A binder at this site has to reconcile two kinds of chemistry. The target, a DUF2384 domain-containing protein from Alphaproteobacteria, presents a mostly helical surface where oily side chains lie among charged and polar ones. Covering the oily groups is favorable, but burying their polar neighbors has a cost unless they find partners. Nothing here is measured: structures and binding effects alike are computational predictions.

The target sequence is: MLTKAINRIADLWSIKNSDLGAILGVSPASISQLRNGARELSPETKEFELAQYLARLFHSLDAMVGSDDRAAKSWLNTENRELQARPIDLLKTIRGLVACADYLDGYLGTN

The starting binder, a nanobody, is: EVQLLESGGGLVQPGGSLRLSCAASGRTSSIYAMGWFRQAPGKGREFVATIIHLVNYTYYGDSVKGRFTISRDNSKNTAYLQMNSLRAEDTAVYYCAAALDVISLYYREELYDYWGQGTQVTVSS

Predicted structure:
Amino acid sequence: MLTKAINRIADLWSIKNSDLGAILGVSPASISQLRNGARELSPETKEFELAQYLARLFHSLDAMVGSDDRAAKSWLNTENRELQARPIDLLKTIRGLVACADYLDGYLGTN
Amino acid sequence: EVQLLESGGGLVQPGGSLRLSCAASGRTSSIYAMGWFRQAPGKGREFVATIIHLVNYTYYGDSVKGRFTISRDNSKNTAYLQMNSLRAEDTAVYYCAAALDVISLYYREELYDYWGQGTQVTVSS
């Protein structure tokens, strides 16, 4: 289920395999296998936990922009003054991923 | 195929609390999101809350934020709606719903694939 969710998110937001690999902490070859169904995310792994966080962030950002995929992609690729970076670059570290998730949760009033 | 059964509705005084349950059966491993909607007499269905347990995501309608809490016990395939500080305007039939696909806009009822029969909640002095 999580593998399917991540593939769907990557399609909707046009996330390149190189970026997705950096976000999940896995090689481009592993991402290619995830995208074609030859590999699934395994529970109890770091990449599974990072994928859970990415999916949570997807739902928060999607809610913020009202499912406007163009707006979501723009938010990810534009320097955010409060975060002091482009969100897409922040997602490539654990601290940055959490910071982006917390930022969006604060905007939406979710916990 | 998924079946949903709500329970826990009833009569409660203003300011009171109530906990609704929605038990899922069938292909429950295919459920991505579970949500609650409500319909007051003479009105359309209103979004209440949604949960995506796999990724620890919850989202609430504006009228219930801070008063209602959605949760899910995946081992029992059951979603819960804890309703606190109930008001007369919370009176409605509450429906559980389930979605199989990763989609956006879970506050829109048309995106849910399966629905329960509903449970009545009445808030009256």

Numbering runs sequentially along each chain, without an antibody numbering scheme. Each mutant is compared with the parent, the best design so far.

At the start, the binder's Y32 in CDR1 lies against the target's M1, A5 and H59 and hydrogen-bonds to that histidine. CDR2 covers target residues including Q52, A55, R56 and H59. From CDR3, D101 forms a salt bridge with the target's K4, while its neighbors reach the target's A5, R8, H59, D62 and S67.

Where we change Y to L at position 57 and I to L at position 103, predicted affinity slips. In the parent, Y57 of CDR2 rests on the target's H59 and S60 and hydrogen-bonds to the H59 backbone, while I103 of CDR3 only grazes H59. Leucine has no hydroxyl for that bond, a plausible cost, but the mutant has no reliable pose in which to check.

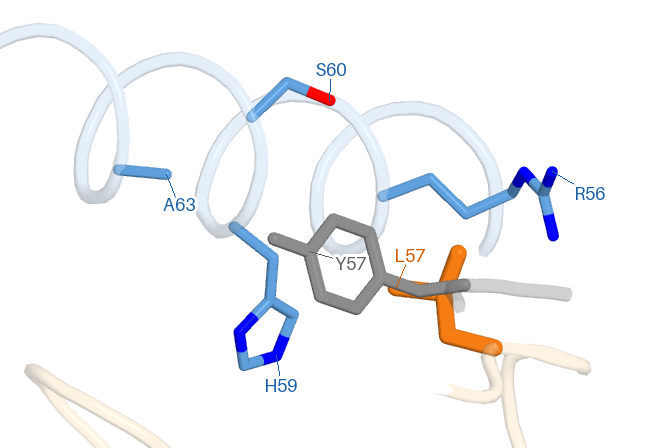
Y to L at binder position 57, with the old side chain gray, the new one orange and the target's R56, H59, S60 and A63 blue. Only one of the repeated predictions is pictured each time, with dashes for its possible hydrogen bonds; a bond that most other predictions lack is treated as absent in the text.

If we introduce Y to R at position 57 and S to E at position 104, we see much looser predicted binding. The binder's S104 sits against the target's D62 and hydrogen-bonds to S67. Glutamate could repel that aspartate, and arginine gives up the tyrosine ring, though the new pose is too uncertain to confirm either idea.

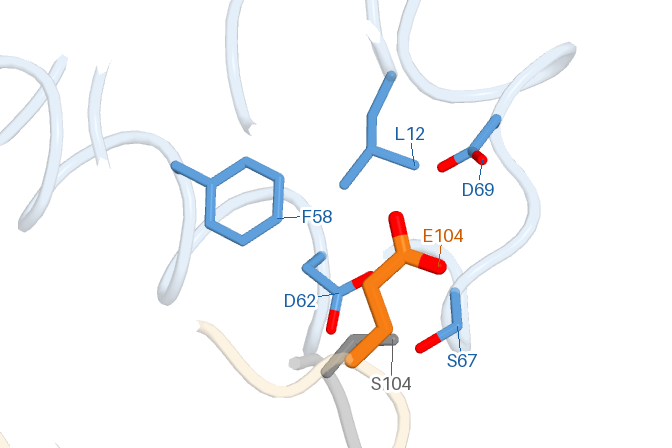
S to E at binder position 104, near the target's D62, S67 and D69.

In our computational screen, I to P at position 52 with Y to N at position 106 is predicted to weaken binding sharply. Both original side chains lean on the target's H59, and no dependable pose emerges without them. Proline also restricts the backbone and may distort CDR2.

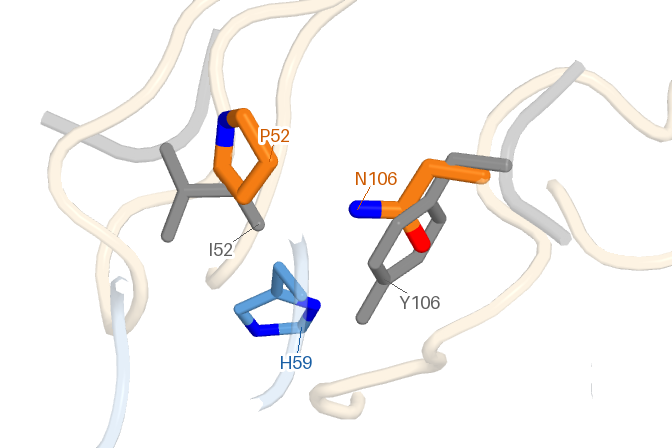
I to P at binder position 52 and Y to N at 106, overlaid on the parent's pose beside the target's H59.

With V to F at position 55 and Y to F at position 57, modelled affinity drops steeply. The binder's compact V55 nestles against the target's Q52, A55 and R56, where a ring may not fit. F57 keeps a ring but lacks the hydroxyl. The complex cannot be modelled with confidence, so these remain inferences.

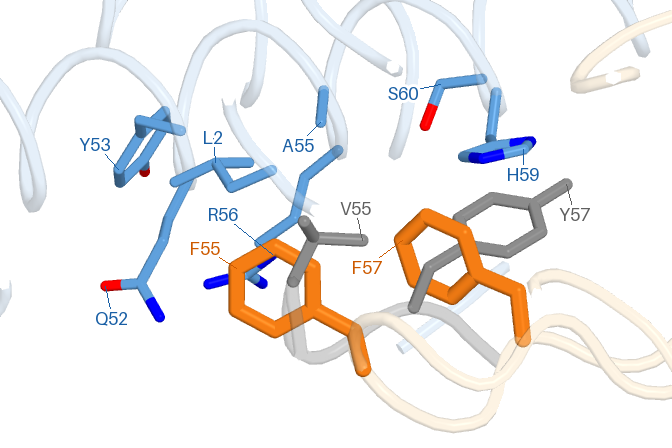
V to F at binder position 55 and Y to F at 57, with the target's Q52, A55, R56 and H59.

Introduce L to G at position 105 and Y to S at position 106, and we see much tighter predicted binding. L105 rested on the target's S67, whereas G105 uses its backbone to hydrogen-bond to D62 and S67. S106 gives up the tyrosine's contact with H59 and just brushes D62. Elsewhere, the binder's Y107 gains a hydrogen bond to S67, and its framework K65 gains one to the target's L108 backbone. Shedding bulk may let CDR3 settle closer. This mutant becomes the parent.

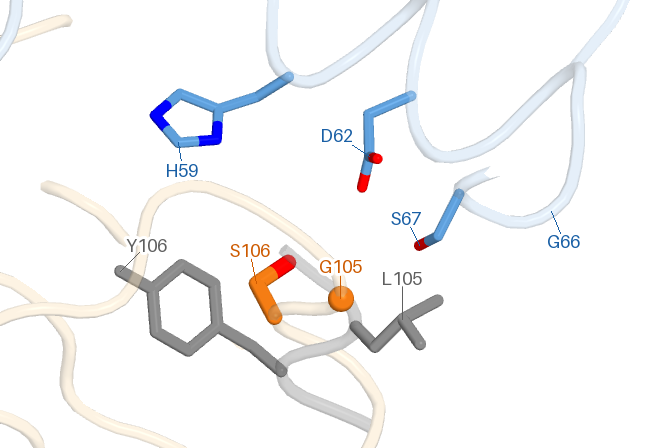
L to G at binder position 105 and Y to S at 106, near the target's H59, D62 and S67.

Changing Y to P at position 59 and S to I at position 106 is predicted to weaken binding. The binder's Y59 lay against the target's A63, while proline makes no lasting contact. I106 only skims the target's H59 and D62. The binder's V102 newly reaches the target's F58, but apparently does not make up the difference.

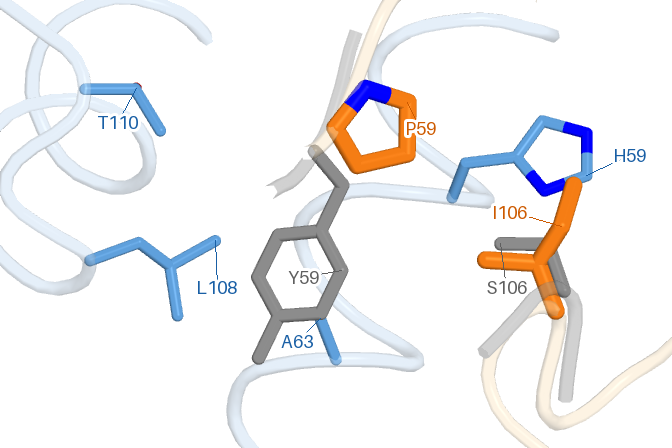
Y to P at binder position 59 and S to I at 106, with the target's H59, A63 and L108.

Where Y to L at position 57 accompanies I to P at position 103, computed affinity falls a long way, with no trustworthy pose. In the current parent, I103 lies against the target's A5, R8 and F58, and its backbone hydrogen-bonds to H59. Proline lacks an amide hydrogen and could disrupt this arrangement, while leucine again removes the bonding group of Y57.

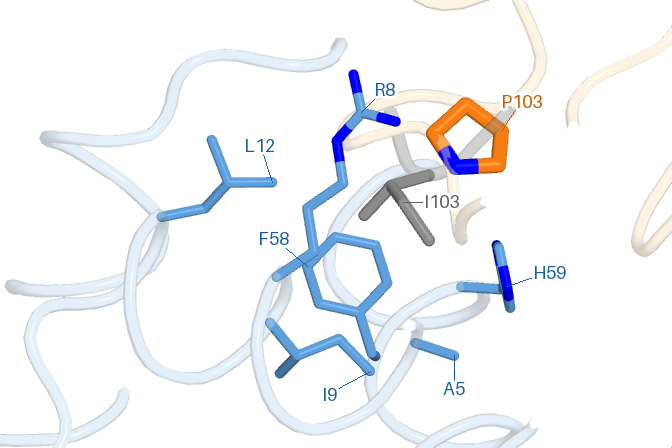
I to P at binder position 103, among the target's A5, R8, F58 and H59.

If we introduce N to Y at position 56 and Y to S at position 57, predicted binding is much looser. The binder's N56 hardly meets the target's R56, whereas Y57 spans R56, H59 and S60. Serine has a hydroxyl but is probably too short to put it in the same place. The new contacts are uncertain.

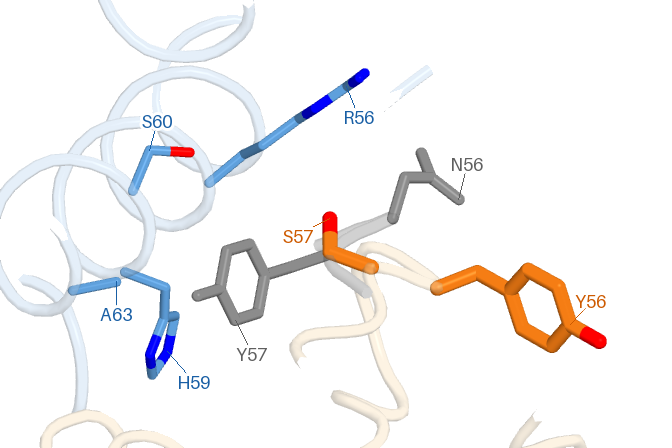
N to Y at binder position 56 and Y to S at 57, near the target's R56, H59 and S60.

In our screen, I to T at position 31 with S to F at position 104 is predicted to strengthen binding. Position 31 in CDR1 goes from grazing the target's M1 to no steady contact. Position 104 trades hydrogen bonds with the target's D62 and S67 for contact with I9 and H59, suggesting that covering nonpolar surface is worth more here. The binder's V55 also gains contact with R56, and V102 with M1 and K4. Both changes carry forward.

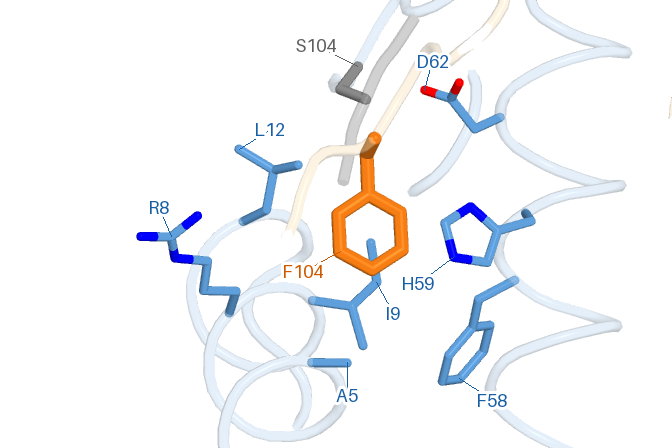
S to F at binder position 104, with the target's I9, H59 and D62.

With V to Q at position 55 and Y to F at position 107, predicted affinity plunges. Y107 lies over the target's A63 and G66 and hydrogen-bonds to S67, which phenylalanine's side chain cannot do. Glutamine puts a longer, polar group where valine fitted. Either could be responsible, and no convincing pose separates them.

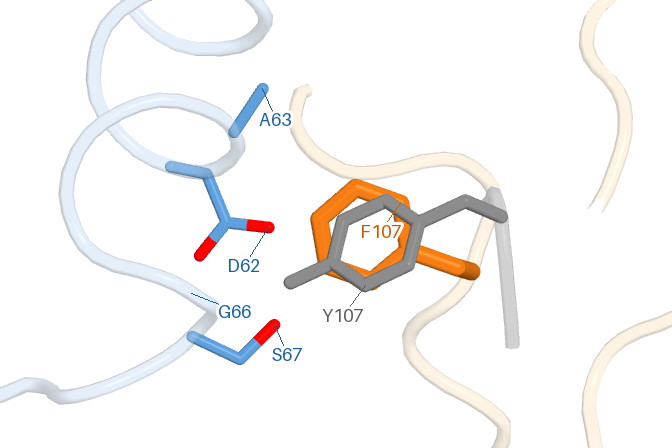
Y to F at binder position 107, near the target's A63, G66 and S67.

When we introduce V to F at position 102 and F to M at position 104, we see tighter predicted binding. F102 keeps the target's A5 and R8, lets go of M1, K4 and a backbone hydrogen bond to R8, and reaches I9 and L12. M104 keeps I9 and H59 and adds L12, W13 and D62, perhaps because methionine can bend where a ring cannot. Fuller coverage of this oily patch seems to outweigh a lost salt bridge between the binder's D101 and the target's R8. This is the new parent.

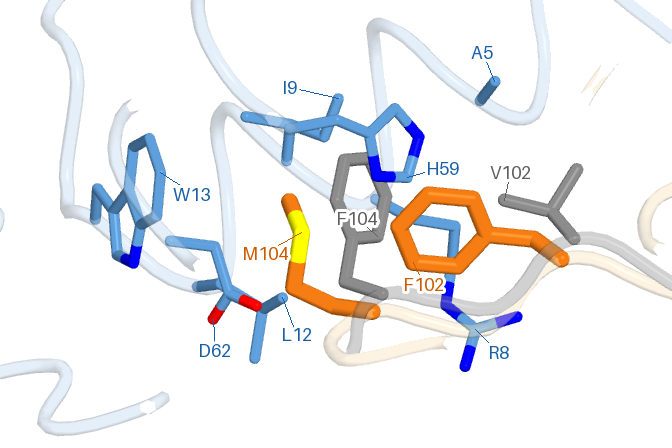
V to F at binder position 102 and F to M at 104, against the target's I9, L12 and W13.

Changing L to Y at position 100 and Y to L at position 107 is predicted to weaken binding greatly. Either residue at 100 only brushes the target's M1. L107, however, loses the tyrosine's hydrogen bonds to the target's G66 and S67 and makes only glancing contacts. The binder's Y57 also loses its bond to the H59 backbone. The lost polar anchoring is the likelier cause.

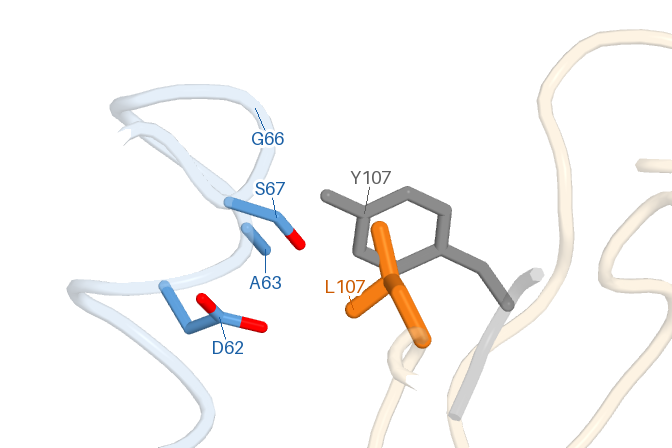
Y to L at binder position 107, with the target's D62, A63, G66 and S67.

Where we make L to Y at position 54 and F to L at position 102, modelled affinity falls sharply. Y54 keeps the backbone hydrogen bond to the target's Q52 but loses leucine's contact with M1 and L2. L102 holds A5 and I9 but no longer reaches R8 or L12. Both sites cover less of the target, and a bond gained between the binder's G105 backbone and S67 appears not to compensate.

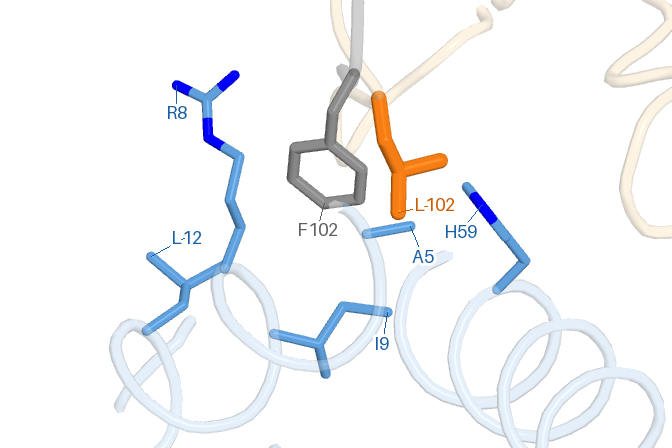
F to L at binder position 102, near the target's A5, R8, I9 and L12.

If we introduce Y to R at position 32 and Y to F at position 57, we see far looser predicted binding and no reliable pose. Both tyrosines hydrogen-bond to the target's H59, Y57 through that residue's backbone. The pair of changes may undo this grip, and arginine also brings a charge to the target's nonpolar M1 and A5.

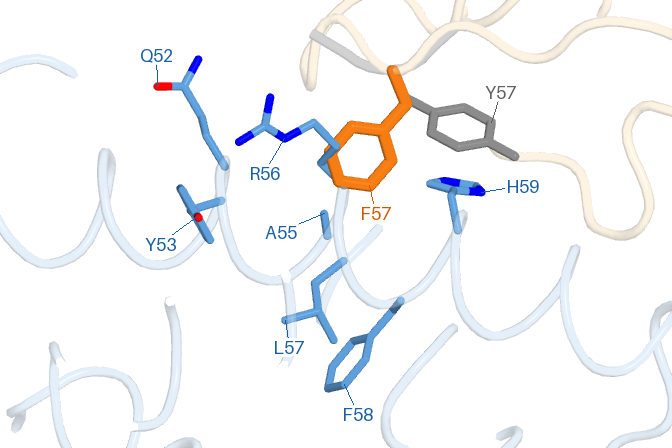
Y to F at binder position 57, overlaid on the parent's pose by the target's R56 and H59.

In our screen, N to S at position 56 with D to Q at position 101 is predicted to weaken binding substantially. Neutral Q101 forfeits the salt bridge to the target's K4 and finds no steady partner. S56 gains a backbone hydrogen bond to the target's R56, and the binder's V55 and Y59 gain bonds too. Yet its Y57 and K65 lose theirs, and Y107 leaves the target's G66. New hydrogen bonds evidently need not repay those they displace.

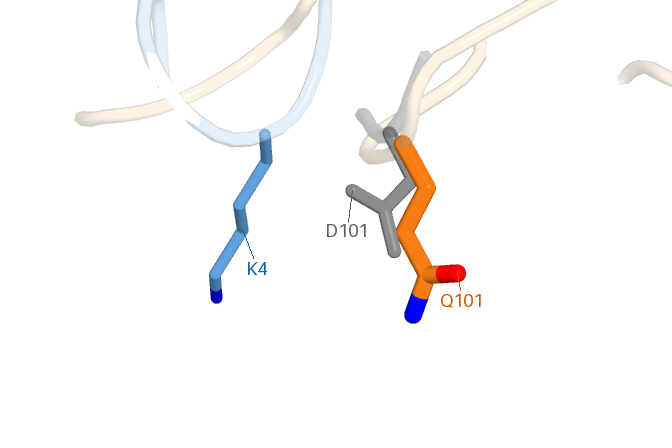
D to Q at binder position 101, beside the target's K4.

With N to T at position 56 and G to K at position 105, predicted affinity slips. T56 stays as peripheral as asparagine. K105 replaces glycine's backbone bond with salt bridges to the target's D62 and D69 and touches S67. The binder's M104 and Y107 gain hydrogen bonds, although Y107 loses contact with G66. These contacts do not readily explain the decline; exposed salt bridges may simply be worth less than glycine's freedom.

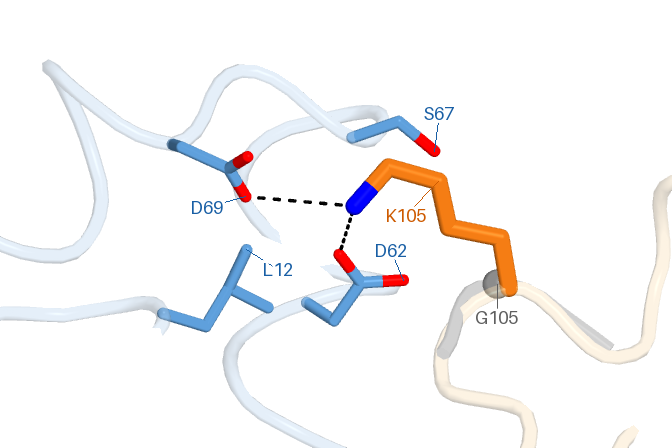
G to K at binder position 105, near the target's D62, S67 and D69.

Introduce V to F at position 55 and D to I at position 101, and predicted binding is much looser. Phenylalanine may again crowd the target's Q52, A55 and R56, and isoleucine has no charge to pair with K4. The pose is too uncertain to apportion the loss.

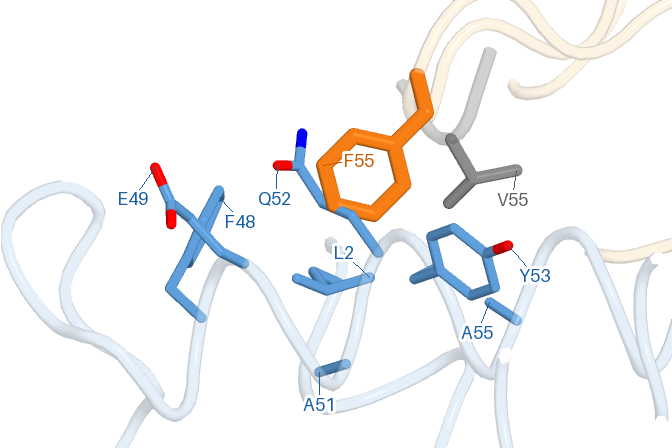
V to F at binder position 55, overlaid on the parent's pose near the target's Q52, Y53 and A55.

The best design overall carries T31, F102, M104, G105 and S106. It has a confidently modelled interface and is predicted to bind far better than the starting nanobody.

Its sequence is: EVQLLESGGGLVQPGGSLRLSCAASGRTSSTYAMGWFRQAPGKGREFVATIIHLVNYTYYGDSVKGRFTISRDNSKNTAYLQMNSLRAEDTAVYYCAAALDFIMGSYREELYDYWGQGTQVTVSS

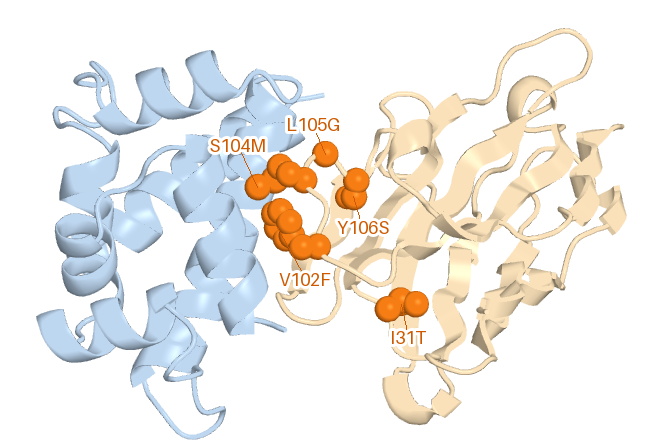
The final complex, with the target pale blue, the binder pale orange and side chains that differ from the start as orange spheres.

Because every mutant pairs two changes, lessons about single positions are inferences. The predictions favor a CDR3 that covers the target's I9, L12 and W13 with an aromatic ring at binder position 102 and a flexible hydrophobic side chain at 104. They favor small residues at 105 and 106, with glycine's backbone meeting the target's D62, and an acid at 101 facing K4. Tyrosines at binder positions 32, 57 and 107 supply both a broad surface and hydrogen bonds, the first two to the target's H59 and the third to G66 and S67. In CDR2, the predictions favor keeping L54 against the target's M1 and L2, and compact V55 against Q52, A55 and R56. They argue against replacing those tyrosines, enlarging position 55, neutralizing 101, placing an acid at 104 or putting proline at 52, 59 or 103.